# Designing a minibinder for a DUF3833 family protein

The target is a DUF3833 family protein from Alphaproteobacteria.

Target sequence: MINKLGKFKDLKFEKFFEGEVIAKGNLIVFYPNKTIKNLYVVFKGVFKNNKLKLIEKYIENEKETIRNWSFEKQSNNYFIGTENNVKGKIIVRINKNHLKMKYYFKLLIWKFSITVLVNDHMFLINDNEIVNTTYVSKFGINLAKVVLLYKKKS

Starting binder: VTKKEFKKELKKFKKKSKDDEEASEGLEMVESLFDVVYNGGITVESIIRLLALVVSENDGISDDAKKKILKFLDDV

The predicted pose of the binder on its target:
């Protein structure tokens, strides 16, 4: 039983991501063999007209990957998102310091495209830092997880 | 609790949990998250509170595994 939840500030999604955010951590792949890779990710966000546009950049296998996320604010606790590799829409829910979103994502693995379920959680731990945990699964089997510490720069 | 003490207790609990696949997966997340956040300069006490929150909200961990891990975090 958890009765030790500390007091964390409410997460304001568009405010945290407006400007530059740098995330560092690990990708842990479970299949076919356990592999751990370091991650360094840069986000740049702009919030205009109730829409947060996030440009995500990271380097994988000596190649720069850029992803363009768009999240439309419905309320302080509810956003609807899109990204080119996401199937359908992303429903973003926020409760206090906790943001969650679950979506189907097309991964390119070697020559093959597979659709995976991404279960993504963010926890604001102070004004400038978010902890992000992500599970990637298919057919109910966890294929990988990501753990990132986000630091707001601006 | 210090980083050294936490890591020691976590290692013991991981060994104890080797035969419970769901608990073992959850404990690997706990370990990875601790390492990332501690290296980012967050205090151990704050990390333990964060770990409890992250585990409790994790859809990928069974309720039984959550209870075991949350008890560990509470007892540390």
């Amino acid at each position: 039983m958890i009765n030790k939840l500390g007091k964390f500030k409410d997460l304001k999604f568009e405010k945290f991501f407006e400007g530059e955010v740098i995330a560092k951590g690990n990708l842990i792949v479970f299949y076919p063999n356990k592999t751990i890779k370091n991650l360094y990710v840069v986000f740049k966000g702009v919030f205009k007209n109730n829409k947060l546009k996030l440009i995500e950049k990271y380097i994988e296998n000596e190649k720069e990957t850029i992803r363009n996320w768009s999240f439309e604010k419905q309320s302080n606790n509810y956003f609807i998102g899109t990204e080119n590799n996401v199937k359908g829409k992303i429903i973003v829910r926020i409760n206090k310091n906790h943001l969650k979103m679950k979506y189907y994502f097309k991964l390119l693995i070697w020559k093959f495209s597979i659709t995976v379920l991404v279960n993504d959680h963010m926890f604001l731990i102070n004004d400038n830092e978010i902890v992000n945990t992500t599970y990637v699964s298919k057919f109910g089997i966890n294929l990988a997880k990501v753990v990132l510490l986000y630091k707001k720069k601006s | 609790v210090t980083k050294k003490e936490f890591k020691k207790e976590l290692k013991k609990f991981k060994k104890k949990s080797k035969d419970d696949e769901e608990a073992s997966e959850g404990l690997e997340m706990v370990e990875s998250l601790f390492d990332v956040v501690y290296n980012g300069g967050i205090t151990v006490e704050s990390i333990i509170r964060l770990l409890a929150l992250v585990v409790s909200e994790n859809d990928g961990i069974s309720d039984d595994a959550k209870k075991k891990i949350l008890k560990f975090l509470d007892d540390v």

Nothing here has been measured: every structure and every effect on binding is a model's prediction.

## Helix 3 and the loop that follows it

Would the binder variant L50->F outcompete the starting design? No, it is predicted to lose. In helix 3, L50 rests against the target's I125 and V131, whereas the variant cannot be placed reliably. A rigid ring may be too bulky here.

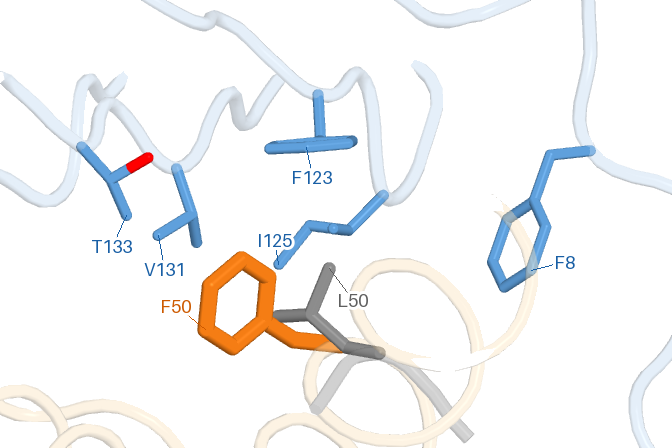
L50->F near target F123, I125 and V131, with the old side chain gray, the new one orange and target residues blue. These views use one predicted model apiece and draw its polar contacts as dashes; the text follows the consensus of the predictions, so the two can differ.

Does combining R49->Q and D59->T make the binder hold less well? Yes, in the model. R49 only grazes the target from K4 to F8, while D59, in the loop, hydrogen-bonds to target N119. The new pose is uncertain, and this step cannot separate the two edits.

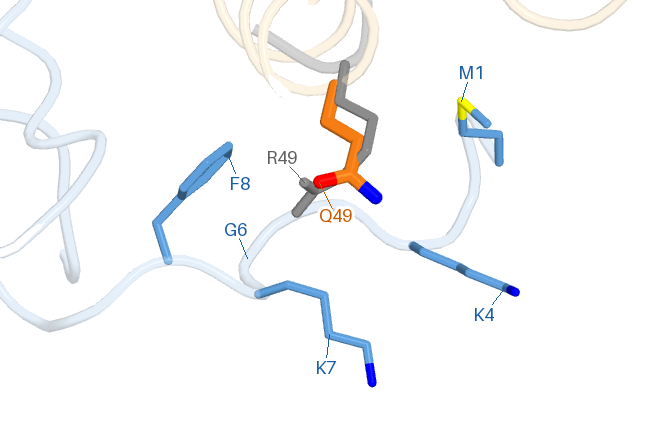
R49->Q near target K4, G6, K7 and F8.

Should N58->I be considered a downgrade? Yes, a predicted downgrade. This loop asparagine just brushes the target's Y135, and isoleucine leaves the binding mode unclear. So light a contact does not explain the loss.

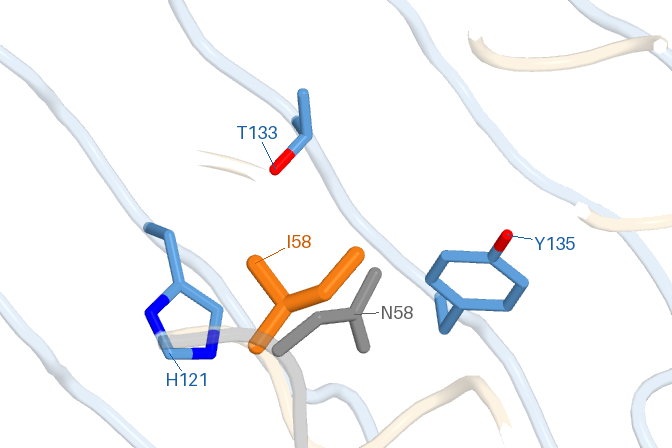
N58->I near target H121, T133 and Y135.

Which direction does predicted binding move with V54->L? Sharply downward. V54 in helix 3 sits against the target's F123, and no dependable complex emerges with leucine. The space seems too tight for a longer side chain.

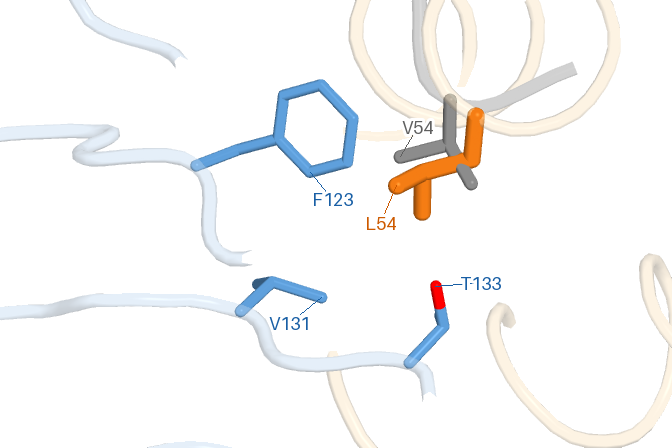
V54->L near target F123, V131 and T133.

## Helix 2 and the loop after helix 3

Would V36->A outcompete the starting design? No, it would be expected to lose. V36 in helix 2 covers the target's strand residues G25, V147 and L149. Alanine gives no settled pose, perhaps because a methyl group leaves this nonpolar patch underfilled.

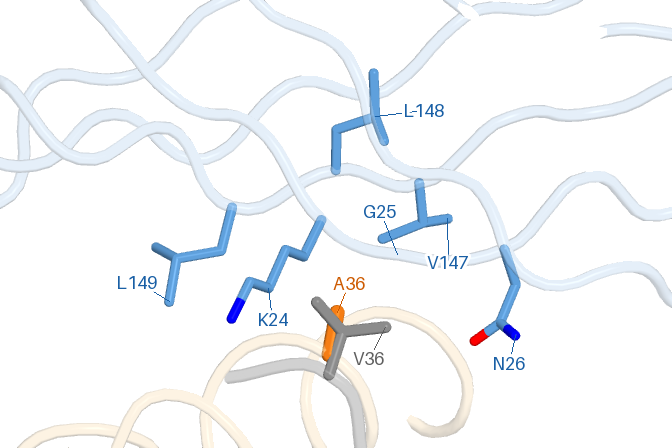
V36->A near target G25, V147 and L149.

Does G60->T bind less well than the starting design? No, it is predicted to bind better, and becomes the current lead. The loop glycine has no lasting target contact; threonine lightly touches target Y135, while binder V36 loses target L149. These contacts hardly explain the gain, though replacing glycine may stiffen the loop.

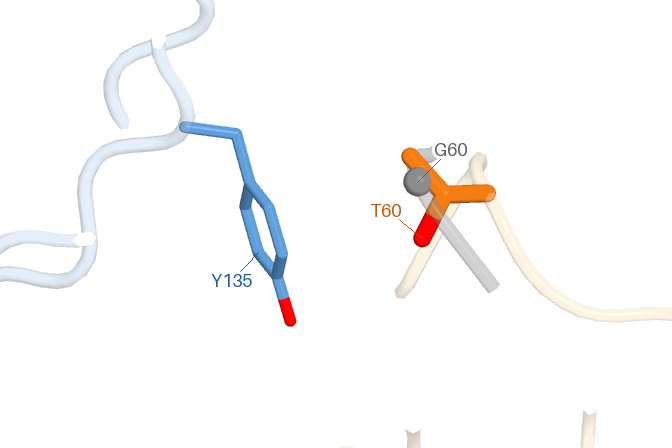
G60->T near target Y135.

Is V36->Y a downgrade from the current lead? Yes, a large one in the model. Valine now meets the target's G25, V147 and L148, while tyrosine leaves the placement unresolved. With alanine also losing, the site appears to favor a medium-sized nonpolar group.

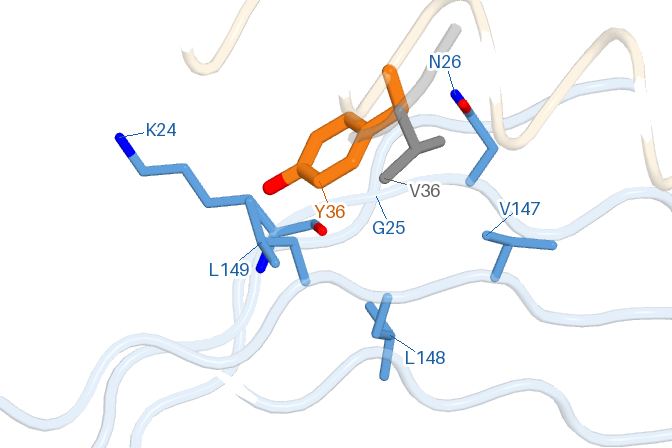
V36->Y near target G25, V147 and L148.

Where does computed binding go with D59->T alone? Far downward. Aspartate hydrogen-bonds to the target's N119, and the threonine variant has no trustworthy pose. Threonine probably lacks the reach or charge to stand in, which may also account for the earlier paired loss.

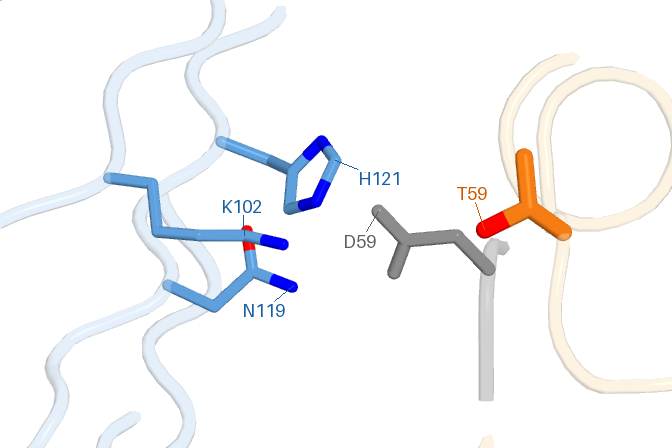
D59->T near target K102, N119 and H121.

## The helical face against the target's strands and loops

Would E57->L outcompete the current lead? No, the model has it losing. E57 in helix 3 lies against the target's H98 and F123, and leucine keeps only H98. Binder E25, E28 and L33 also lose their links to target N142, K34 and V131, respectively, suggesting a shift across the interface.

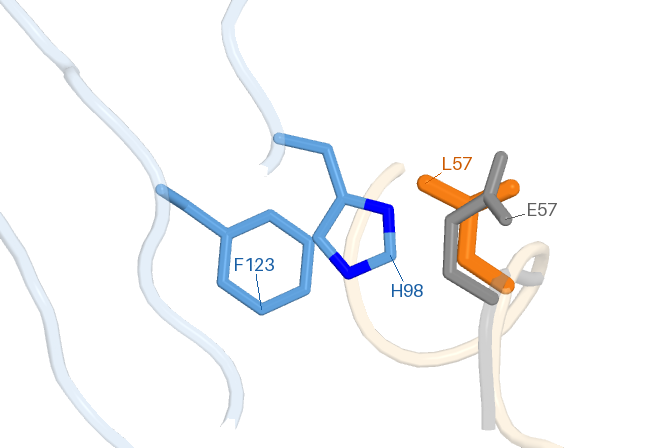
E57->L near target H98 and F123.

Does L53->R bind less well than the current lead? Yes, it is predicted to bind far less well. L53 in helix 3 nestles against the target's F8 and F123, while arginine yields no reliable arrangement. A long, charged side chain may be hard to accommodate beside these rings.

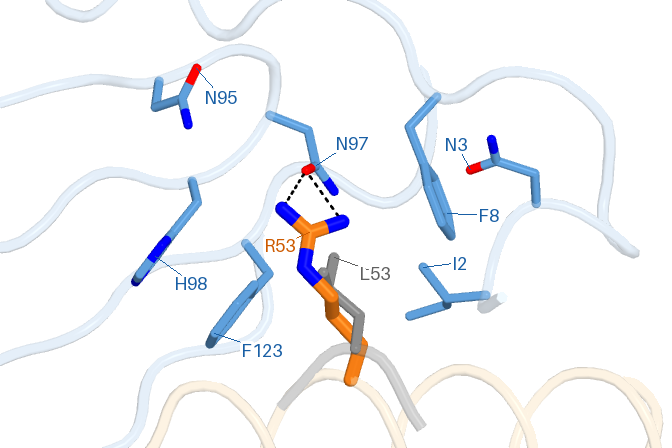
L53->R near target F8, N97 and F123.

Should M29->V with V54->L count as a downgrade? Yes, a steep predicted downgrade. M29 in helix 2 leans on target Y135 and V54 on target F123; the variant's position is unclear. V54->L already lost badly alone, so this says little about valine at 29.

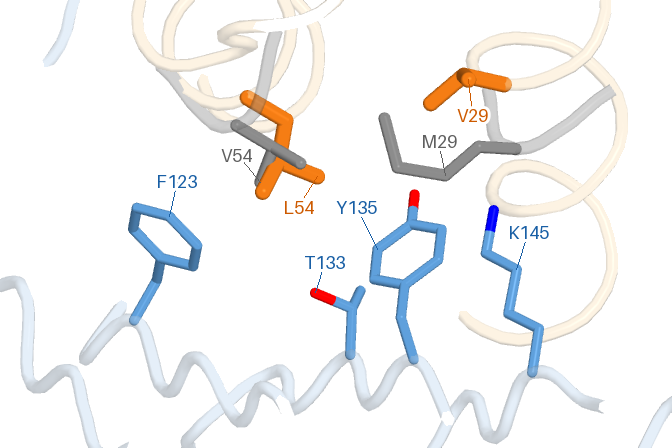
M29->V and V54->L near target F123, Y135 and K145.

Which way does modelled binding move with L53->I? Downward. Isoleucine still meets the target's F8 and F123, so the contacts do not explain the drop. Branching next to the backbone may suit this helical position less well.

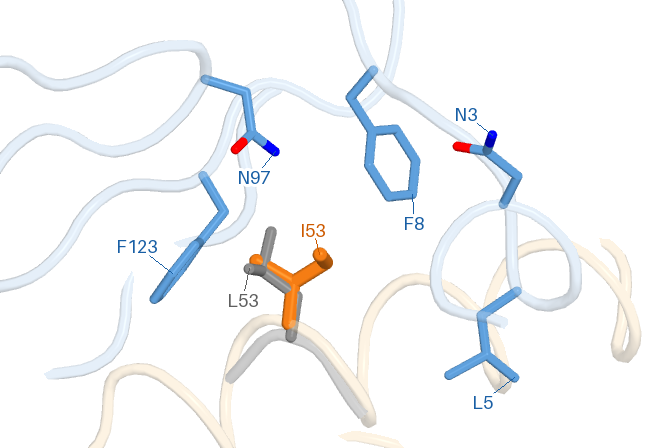
L53->I near target F8, N97 and F123.

Would L33->Y with N58->M outcompete the current lead? No, it is expected to lose heavily. L33 in helix 2 fits against the target's V131, T133 and V147, and N58 skims target Y135. The pair gives no convincing pose. Tyrosine could crowd the strands, but neither edit is tested alone.

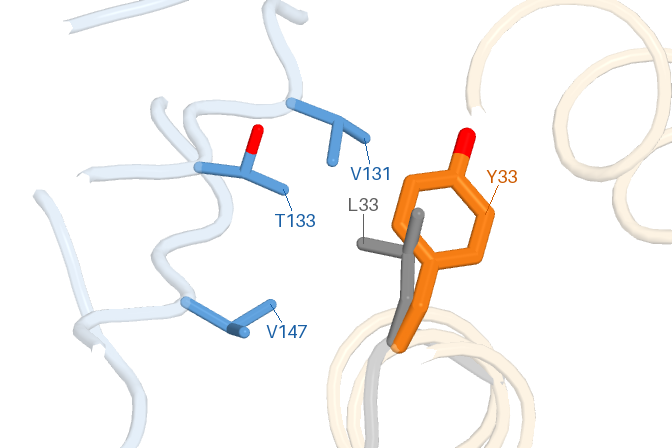
L33->Y near target V131, T133 and V147.

Does R49->Y bind less well than the current lead? Yes, according to the model. Arginine grazes the target's L5, G6 and F8, whereas tyrosine settles against I2, L5 and F8. Binder M29 and N58 gain packing too, but V36 leaves target G25, and G40 loses its backbone hydrogen bond to target K151. Those losses may outweigh the added packing.

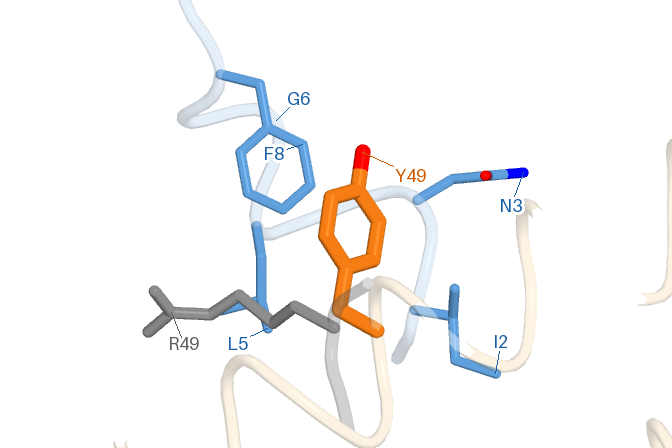
R49->Y near target I2, L5 and F8.

Is L33->I with L53->N a downgrade? No, it is a large predicted upgrade, and both edits enter the current lead. I33 keeps target T133 and V147 but releases V131. N53 retains target F8 and F123 and adds a hydrogen bond to N97, plausibly because its compact amide suits a spot where rings border a polar loop residue.

Elsewhere, binder S32 gains a hydrogen bond to target K145, I42 picks up target E129 and L149, and E28 loses its salt bridge to target K34. Neither edit can take sole credit.

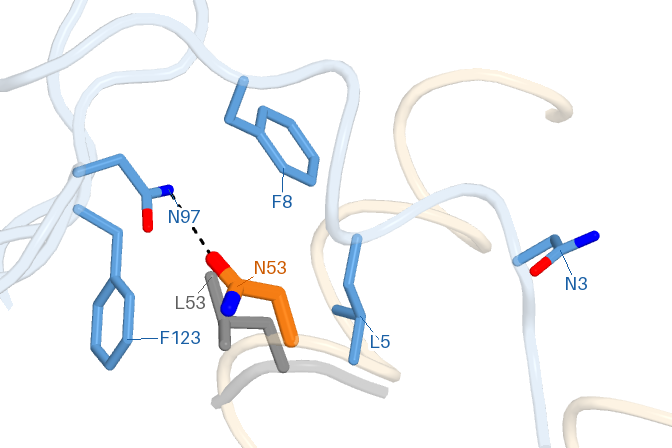
L53->N near target F8, N97 and F123.

Which direction does predicted binding take with G40->L and R49->W? Steeply downward. G40 in helix 2 makes a backbone hydrogen bond to target K151, and R49 now rests on target F8. The variant cannot be positioned with confidence, and either bulky replacement might be responsible.

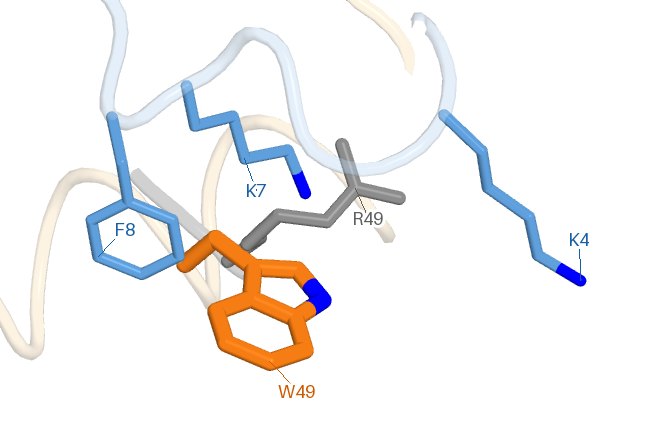
R49->W near target K4, K7 and F8.

## Helix 2 and the target's N-terminal segment

Would S32->M outcompete the current lead? Yes, it is predicted to win, and it takes over as the current lead. Serine in helix 2 hydrogen-bonds to the target's K145; methionine instead spreads over N26, I28, K145, V146 and V147. Binder V36 gains target N26, while I42 loses target I125, E129 and L149. A flexible nonpolar chain spanning neighboring strands seems worth the trade.

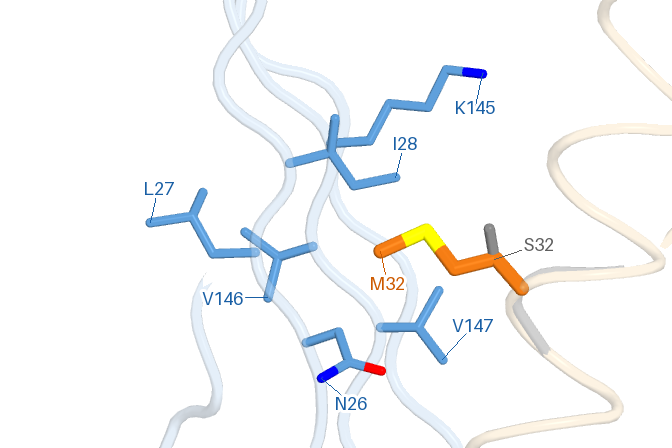
S32->M near target N26, I28, K145 and V147.

Does R49->T bind less well than the current lead? No, about as well in the model, so R49 stays. Threonine keeps target F8, adds G6 and hydrogen-bonds to the backbone of K4. Binder E25 gains a backbone hydrogen bond to target K145, and E28 engages target I28 and K34, but V36 loses target G25, N26 and L148. The gains and losses appear to cancel.

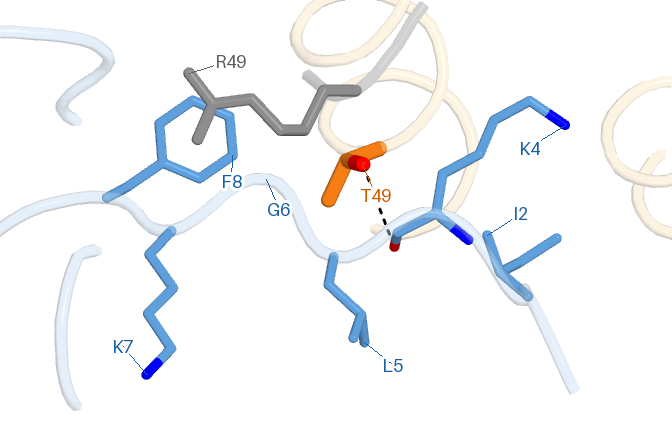
R49->T near target K4, G6 and F8.

Should E25->K be considered a downgrade? No, it is predicted to be a lateral move, and is not carried forward. Binder E25 in helix 2 hydrogen-bonds to the target's N142, while lysine lies against Y135 instead. Tolerance of a charge reversal suggests that neither charge is essential here.

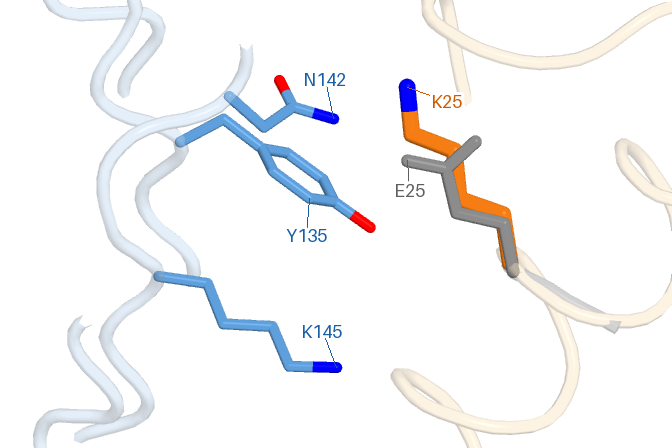
E25->K near target Y135, N142 and K145.

## The interface as a whole

The best design carries S32->M, L33->I, L53->N and G60->T. It is predicted to bind far better than the start, with a confidently modelled interface.

Final binder: VTKKEFKKELKKFKKKSKDDEEASEGLEMVEMIFDVVYNGGITVESIIRLLANVVSENDTISDDAKKKILKFLDDV

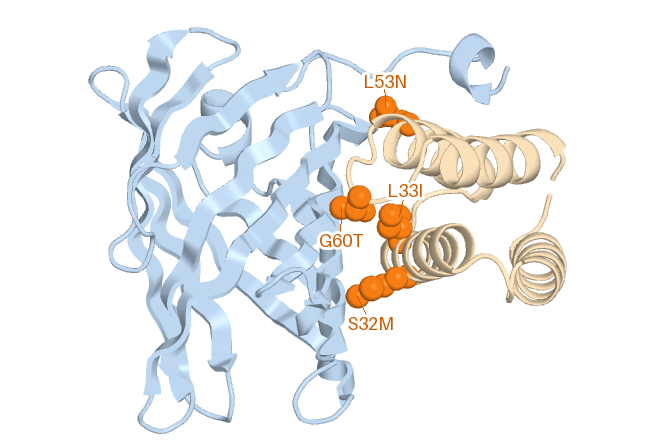
The final complex, with the target pale blue, the binder pale orange and side chains that differ from the start as orange spheres.

The predictions favor closely fitted nonpolar groups along the target's strands. In binder helix 2, that means a flexible methionine at 32 between target I28 and V147, and valine at 36 over target G25 and V147. Helix 3 contributes leucine at 50 against target I125 and V131, and valine at 54 against target F123. Isoleucine at 33 and asparagine at 53 are favored as a pair, covering target T133 and V147 and bonding to N97.

Around this core, the predictions favor keeping binder E57 against target H98 and F123, D59 bonded to target N119 and H121, and threonine at 60. The backbone bond from binder G40 to target K151 also looks worth preserving. Position 25 accepts glutamate or lysine, and 49 accepts arginine or threonine.

The modelled outcomes argue against aromatic rings at binder positions 36, 49 and 50, alanine at 36, arginine or isoleucine at 53, leucine at 54 or 57, isoleucine at 58 and threonine at 59. Added bulk pays off in the model at position 32, but elsewhere a close fit seems to matter more than size.